Designing a minibinder against a Katanobacteria DUF5615 protein

A histidine, next to last in the chain, marks one end of the binding site on this DUF5615 domain-containing protein from Katanobacteria. It closes a beta strand rich in basic residues, with a helix lying alongside. Every structure and binding effect described here is computed, so treat each as a model's plausible guess rather than a measurement.

Target: MLKLLLDANISPETARFIRSLNINTKSLIEENLSGITDEEVVALAKKEKQVILTFDFDFGYIYQLKEQDKLGVVVLRIKDQTVESANSHLERFFNYIKQKKLNLSDTMAIIEEDKYRIHQKHK

Starting binder: MSILERVKEVLREHGGPFDAEIYLEYSLKKETWTVEINIAGKTKIVEVSDDDFFEAREEIYYFLRRVRR

Folding the sequences together gives this model.
């Protein structure tokens, strides 16, 4: 079952929206954890088996690769970062992955304007 | 089974244990996947529809044979 941890750059309004899609979701902002370090965010997500959702491509990419398939990350790489735009892209993406049964655990997924990019190491 | 899982299955069945990088790109406009597989400095790219993995499986299989030898 998909569990999300929303980075502090994702609005709590988006967290409420994603919950309406029946996805287990925690927000760093709602948990009063906006000030923790990137390392602490990663440690928390790994401990709770959560996939991190963030606007920050560099954070997601570096830590996913550094963690060697032990961390799931979804990056919203879109130009319009309003809540309405983010929610629209996320709804389409999550409906697609539910329909196709795509597992985001230990996977780097990037949501772009007209495509999804997914990376995983295979051993 | 997702396209990612199908690619991983081909790697297990035909290439033995590989350390591979798998990149998938889904075009919302074309509604197709592009699968890129990197092994030992060699790269294979194949386009796959959501519903038809058969030809991609064969292309990946032949790539794996060349990578081994």
């Amino acid at each position: 079952m998909l569990k999300l941890l929303l980075d502090a750059n994702i609005s709590p309004e988006t967290a409420r929206f994603i919950r309406s899609l029946n996805i287990n979701t925690k927000s760093l902002i709602e948990e009063n954890l906006s000030g923790i370090t990137d390392e602490e965010v990663v440690a928390l997500a790994k401990k709770e088996k959560q996939v991190i959702l963030t606007f920050d491509f560099d954070f997601g990419y570096i830590y996913q690769l550094k963690e060697q398939d032990k961390l799931g990350v979804v990056v919203l790489r879109i130009k319009d970062q309003t809540v309405e735009s983010a929610n629209s892209h996320l709804e389409r993406f999550f409906n697609y992955i539910k329909q196709k049964k795509l597992n985001l655990s230990d996977t780097m997924a990037i949501i772009e304007e007209d495509k999804y990019r997914i990376h995983q190491k295979h051993k | 089974m997702s396209i990612l899982e199908r690619v991983k299955e081909v790697l297990r069945e035909h290439g033995g244990p590989f350390d591979a990088e798998i990149y998938l790109e889904y075009s919302l406009k074309k509604e197709t996947w592009t699968v890129e597989i990197n092994i030992a400095g060699k790269t294979k790219i194949v386009e796959v529809s959501d519903d038809d993995f058969f030809e991609a499986r064969e292309e990946i299989y032949y790539f794996l044979r060349r990578v081994r030898r």

The binder has 69 residues, so all higher residue numbers belong to the target. Its first strand and the following loop pair with the target backbone from Asp114 to His122, while its first helix lies against Gln120 and His122. Each candidate is made from the template, the best design so far, which is initially the starting binder.

1. The first candidate is K8R+A20H+I22T+S27Y. In the binder's helix, Lys8 touches Gln120 and His122. On its strand, Ala20 pairs with His122, Ile22 pairs with Gln120 and leans on His122, and Ser27 grazes Asp114 and Lys115. Predicted binding is greatly reduced. Backbone pairing survives and new contacts appear, but Thr22 and Leu11 no longer rest against His122. Losing this nonpolar cover is one plausible cause.

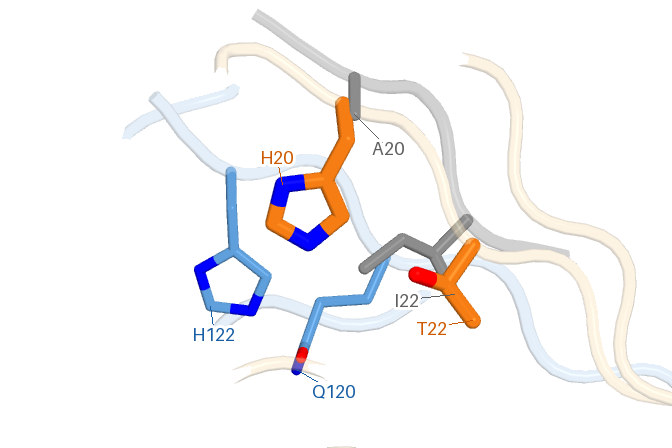
I22T and A20H beside target Gln120 and His122, with old side chains gray, new ones orange and target residues blue. Throughout, dashed lines are the polar contacts of just the one model drawn; the description keeps to bonds found in a majority of the models.

2. L11F+E25K alters the helix leucine touching His122 and the strand glutamate that forms salt bridges with Lys115 and Arg117. The result is sharply reduced predicted binding. Phe11 still meets His122 and Lys25 meets Lys115, but the bridges are gone. Charge repulsion, the bulkier ring or both could be responsible.

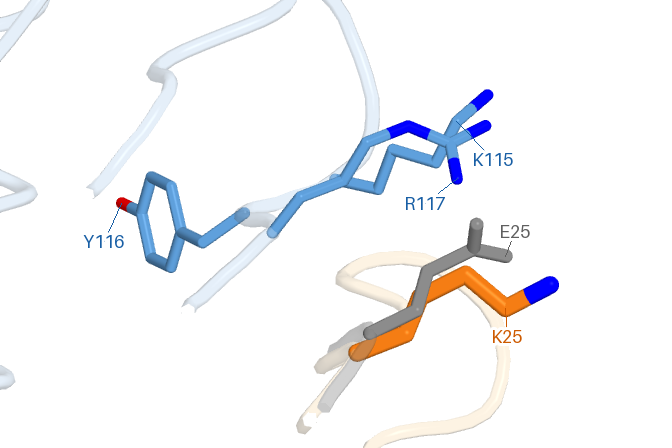
E25K with target Lys115, Tyr116 and Arg117.

3. L11Y+A20P replaces two neighbours of His122: Leu11, which lies against it, and Ala20, which pairs with its backbone. Predicted binding is severely reduced, and the binder cannot be placed reliably. Proline lacks the amide hydrogen used in strand pairing, making it a natural suspect, though tyrosine may also crowd the site.

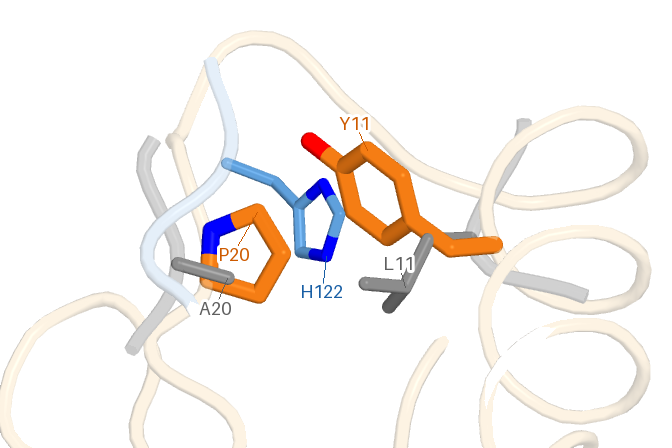
A20P and L11Y around target His122.

4. E21D+E25I changes two strand glutamates. Glu21 hydrogen-bonds to His119 and touches Lys121, while Glu25 bridges to Lys115 and Arg117. Predicted binding is improved, and this candidate becomes the template. Asp21 keeps the His119 bond, Ile25 lies against Lys115 without salt bridges, and Leu4 gains contact with Leu102. The shorter acid may be easier to hold still, and isoleucine suits strands, but their effects are not separated.

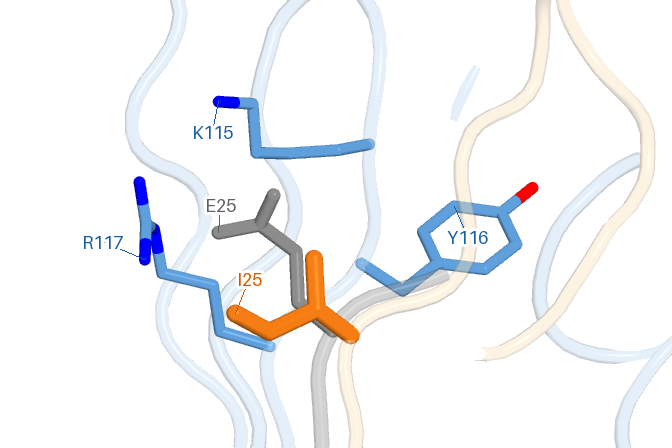
E25I with target Lys115, Tyr116 and Arg117.

5. Consider K8A+F18Y+A20V+L28F. Lys8 bonds to Gln120, Phe18 skims His122 and Lys123, Ala20 pairs with His122, and the loop residue Leu28 covers Asp114 through Tyr116. Here predicted binding is greatly reduced. Phe28 additionally reaches Arg92 and Glu113, but Gln120 loses its contacts with positions 8 and 4. A looser hold by the helix may outweigh the added surface.

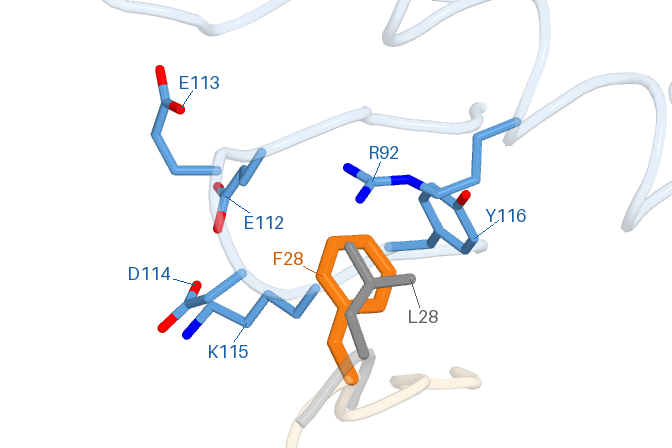
L28F among target Arg92 and Glu112 through Tyr116.

6. In Y26L+K42R, the strand's Tyr26 sits against target Tyr96 and Tyr116, whereas Lys42, on the third strand, has no lasting target contact. Predicted binding is essentially unchanged, and the template stays. Leu26 keeps the tyrosine contacts and backbone pairing, suggesting that nonpolar bulk suffices here without a ring. Elsewhere, Lys29 gains a salt bridge to Asp114 and Leu4 leaves Leu102.

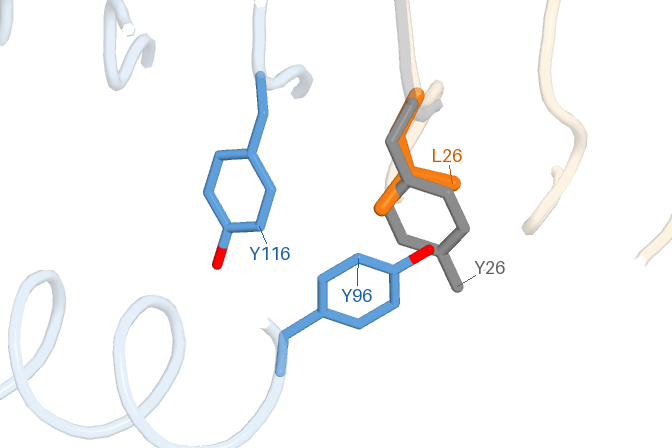
Y26L beside target Tyr96 and Tyr116.

7. P17G+D19E alters the loop before the first strand, where Pro17 makes no consistent target contact and Asp19 brushes His122 and Lys123. With predicted binding improved, both changes enter the template. Glu19 now rests against Lys123, Lys8 shifts its packing from His122 to Gln120, and Ile25 reaches Arg117. A longer acid may reach the terminal lysine more easily, and glycine may relax the loop.

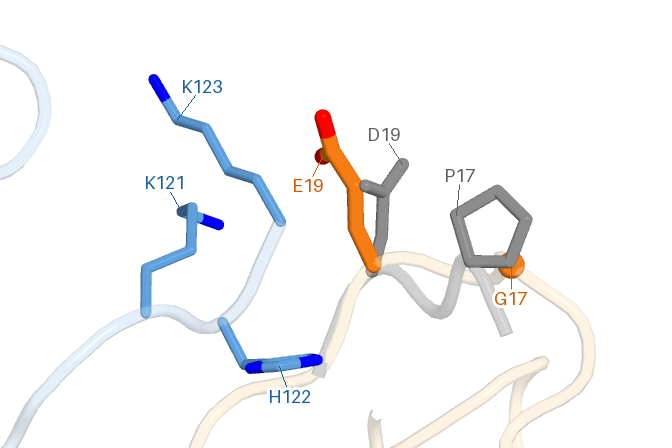
D19E and P17G with target Lys121, His122 and Lys123.

8. L11I+I25E changes the leucine against His122 and the isoleucine against Lys115 and Arg117. Predicted binding is reduced. Ile11 still touches His122 and Glu25 bridges to Arg117, but Leu4 loses its packing with Gln120, as does Leu24 with Ile118. Isoleucine branches close to the backbone and may sit less well in the helix, although this pair alone cannot assign blame.

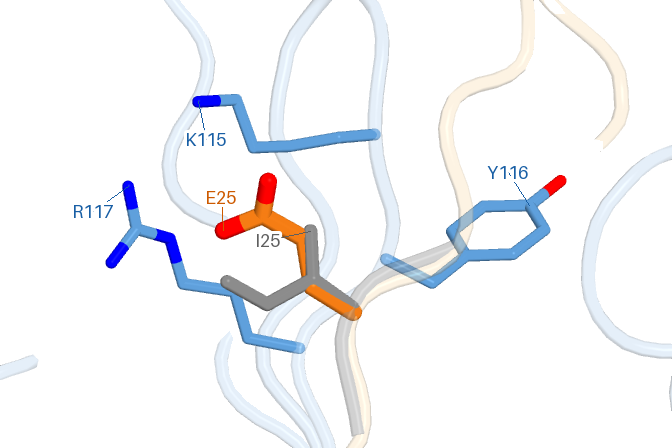
I25E with target Lys115, Tyr116 and Arg117.

9. Next comes M1Q+I3M+Y26L+D50E. Of the residues replaced, only Tyr26 steadily touches the target in this template, at Tyr96 and Tyr116. The candidate shows improved predicted binding and becomes the template. From its loop, Glu50 hydrogen-bonds to Tyr96 and forms a salt bridge with Lys100, while Ser2 bonds to the Lys100 backbone. Trp33 loses its hydrogen bond to Tyr96, and Leu24 its packing with Ile118. Since Leu26 merely preserves existing contacts, glutamate's longer reach toward the target helix is a plausible, unproven explanation.

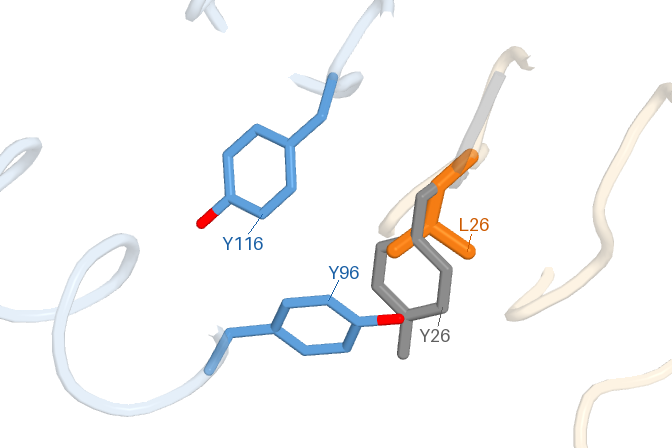
Y26L next to target Tyr96 and Tyr116.

10. L4I+R12H+A20Y+I22D spans helix and strand. Leu4 touches Leu102 and Gln120, Arg12 grazes His122, and Ala20 and Ile22 pair with His122 and Gln120 respectively. Predicted binding is drastically reduced, with no dependable model of the complex. Placing a charge where Ile22 covered His122 could be costly, as could a large ring at position 20.

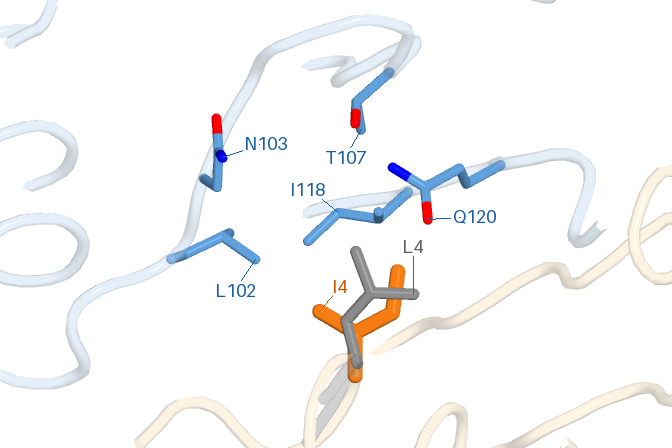
L4I, overlaid on the template's pose, with target Leu102, Asn103, Thr107, Ile118 and Gln120.

11. K8R+L11I makes conservative helix changes where Lys8 bonds to Gln120 and Leu11 touches His122. The pair leaves predicted binding reduced. Both new residues keep those contacts, and Lys29 gains a bridge to Asp114, so the contacts do not explain the loss. Candidate 8 shares L11I, hinting that side-chain shape matters there.

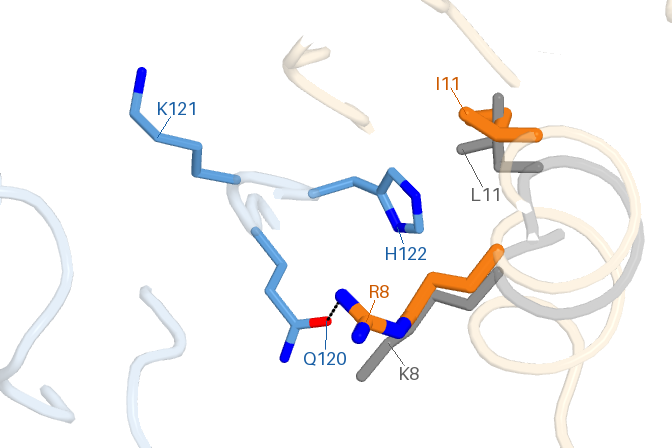
K8R and L11I with target Gln120, Lys121 and His122.

12. S2E+L11H+D21Q+E50K reaches across the site. Ser2 contacts Lys100 and Leu102, Leu11 touches His122, Asp21 engages His119 and Lys121, and Glu50 engages Tyr96 and Lys100. Predicted binding is greatly reduced, and the binder's placement becomes uncertain. Neutralizing one acid and reversing another probably removes attraction to the target's lysines, while His11 makes a nonpolar contact more polar.

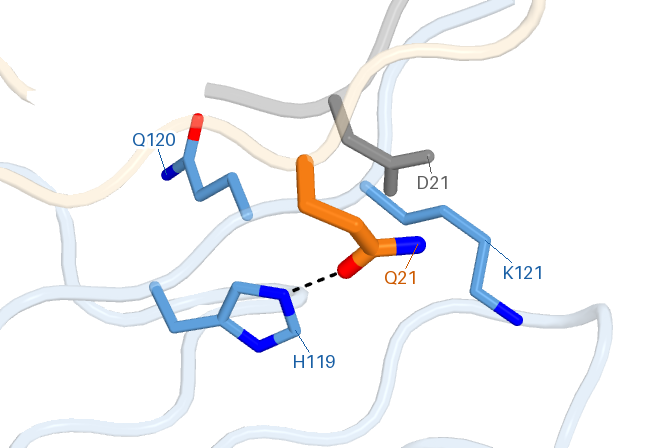
D21Q with target His119, Gln120 and Lys121.

13. L4Y+Y23H replaces the helix leucine against Leu102 and Gln120 and the strand tyrosine against His119. Strongly reduced predicted binding follows. Tyr4 hydrogen-bonds to Gln120 but leaves Leu102, and Ser2 loses hold of Lys100 and Leu102. The larger ring may push the binder's amino terminus away, although His23, still touching His119, could contribute.

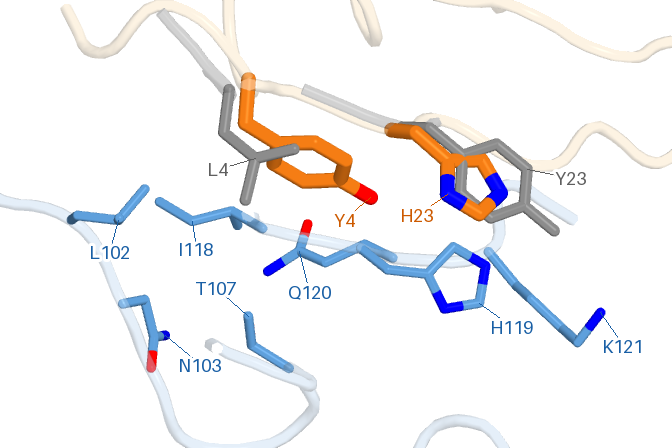
L4Y and Y23H with target Leu102, Asn103, Thr107 and Ile118 through Lys121.

14. K8R+Y61V changes Lys8, a partner of Gln120, and Tyr61, which sits in the second helix without a stable target contact. Predicted binding is about unchanged, so the template is kept. Arg8 reproduces the Gln120 contacts, though Ser2 loses its packing against Lys100. Either long basic side chain seems to serve, which points further to L11I as the cost in candidate 11.

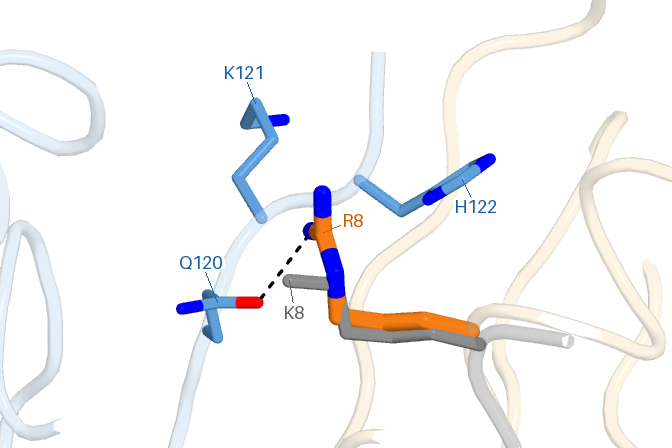
K8R with target Gln120, Lys121 and His122.

15. K8R+I25E combines the same change beside Gln120 with replacement of the isoleucine lying along Lys115 and Arg117. This leaves predicted binding effectively unchanged, and neither change is adopted. Arg8 holds Gln120, and Glu25 adds salt bridges to Lys115 and Arg117. Such bridges may only just repay the cost of stripping water from their charges.

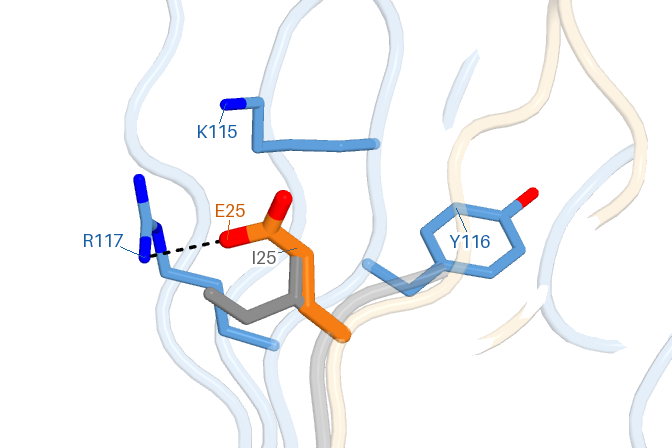
I25E beside target Lys115, Tyr116 and Arg117.

16. E19L+A20V+L24V+L26F runs along the pairing edge. Glu19 touches Lys123, Ala20 and Leu24 pair with His122 and Ile118, and Leu26 meets Tyr96 and Tyr116. Predicted binding is reduced. Backbone pairing persists and Phe26 meets the same tyrosines, but Leu19 moves to Lys121 and Trp33 loses Ile118. Removing an acid near lysines or disturbing the nonpolar packing could each explain this.

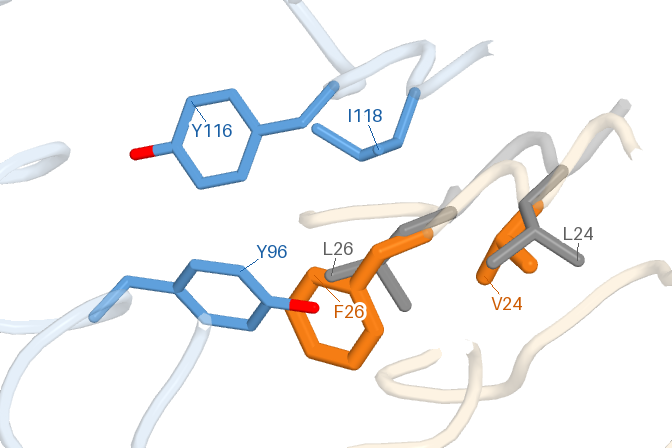
L26F and L24V with target Tyr96, Tyr116 and Ile118.

17. Take Q1M+A20V+I25E+L26Y. Gln1 brushes Lys100, Ala20 pairs with His122, Ile25 touches Lys115 and Arg117, and Leu26 meets Tyr96 and Tyr116. The outcome is reduced predicted binding. Tyr26 keeps its partners, but Glu25 bridges only to Lys115 and Ser2 releases Lys100. Every candidate replacing Ala20 has fared worse, suggesting that a small residue fits best, though that change never occurs alone.

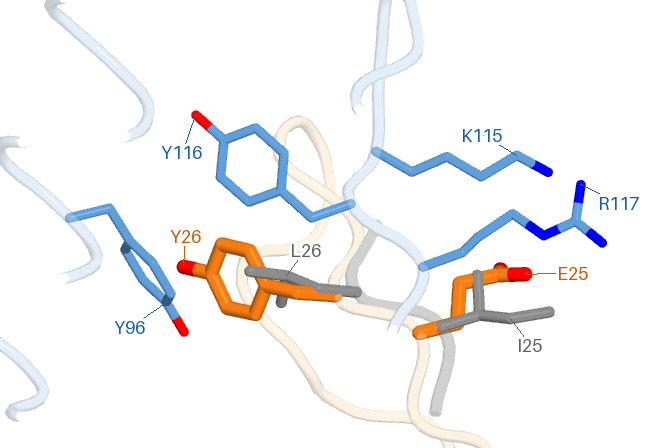
L26Y and I25E with target Tyr96, Lys115, Tyr116 and Arg117.

18. I25E+K29A replaces Ile25, against Lys115 and Arg117, and the loop's Lys29, against Asp114. Predicted binding is roughly unchanged, and the template stands. Glu25 bridges to Lys115 and Arg117, while Ala29 scarcely reaches Asp114. Unless the effects cancel, Lys29 is dispensable and position 25 accepts either residue, so the gain in candidate 4 may owe more to E21D.

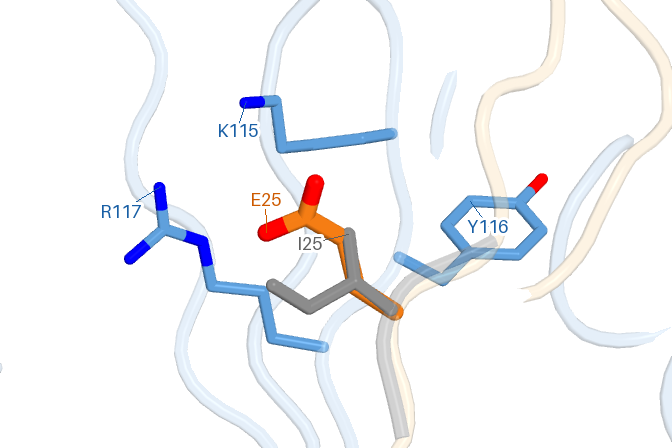
I25E near target Lys115, Tyr116 and Arg117.

The best design is candidate 9, which carries M1Q+I3M+P17G+D19E+E21D+E25I+Y26L+D50E. Its predicted binding is greatly improved over the start, and its interface is modelled with confidence.

Final binder: QSMLERVKEVLREHGGGFEADIYLILSLKKETWTVEINIAGKTKIVEVSEDDFFEAREEIYYFLRRVRR

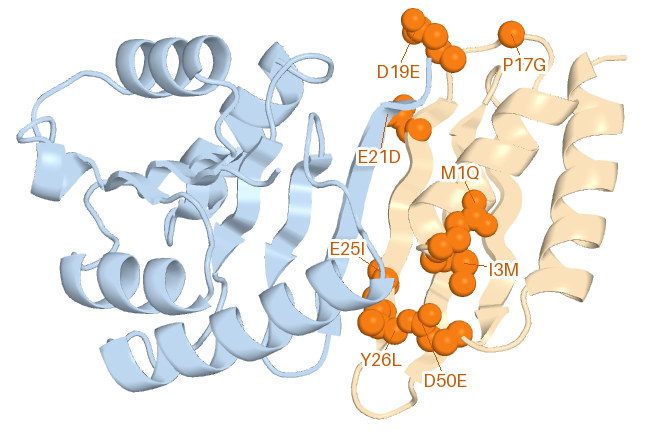
The final complex, with the target pale blue, the binder pale orange and side chains that differ from the start as orange spheres.

The predictions favor a binder that extends the target's sheet, with the backbone at positions 20, 22, 24, 26 and 28 paired to His122, Gln120, Ile118, Tyr116 and Asp114. Nonpolar side chains flank this seam: Leu11 and Ile22 at His122, Leu4 at Leu102 and Gln120, and Leu26, Leu28 and Trp33 over the patch formed by Tyr96, Tyr116 and Ile118. Tyr23 covers His119.

They also favor acids of suitable length facing the target's lysines: Glu19 at Lys123, Asp21 at Lys121 and His119, and Glu50 at Lys100 and Tyr96. Position 8 appears to accept lysine or arginine for bonding to Gln120, position 25 isoleucine or glutamate, and position 26 leucine or tyrosine.

Candidates with poorer predicted binding suggest avoiding proline or larger residues at 20, polar residues at 22, replacements for Leu4 or Leu11, and positive charges at 25 or 50. Because the changes always come in groups, each of these preferences remains an inference.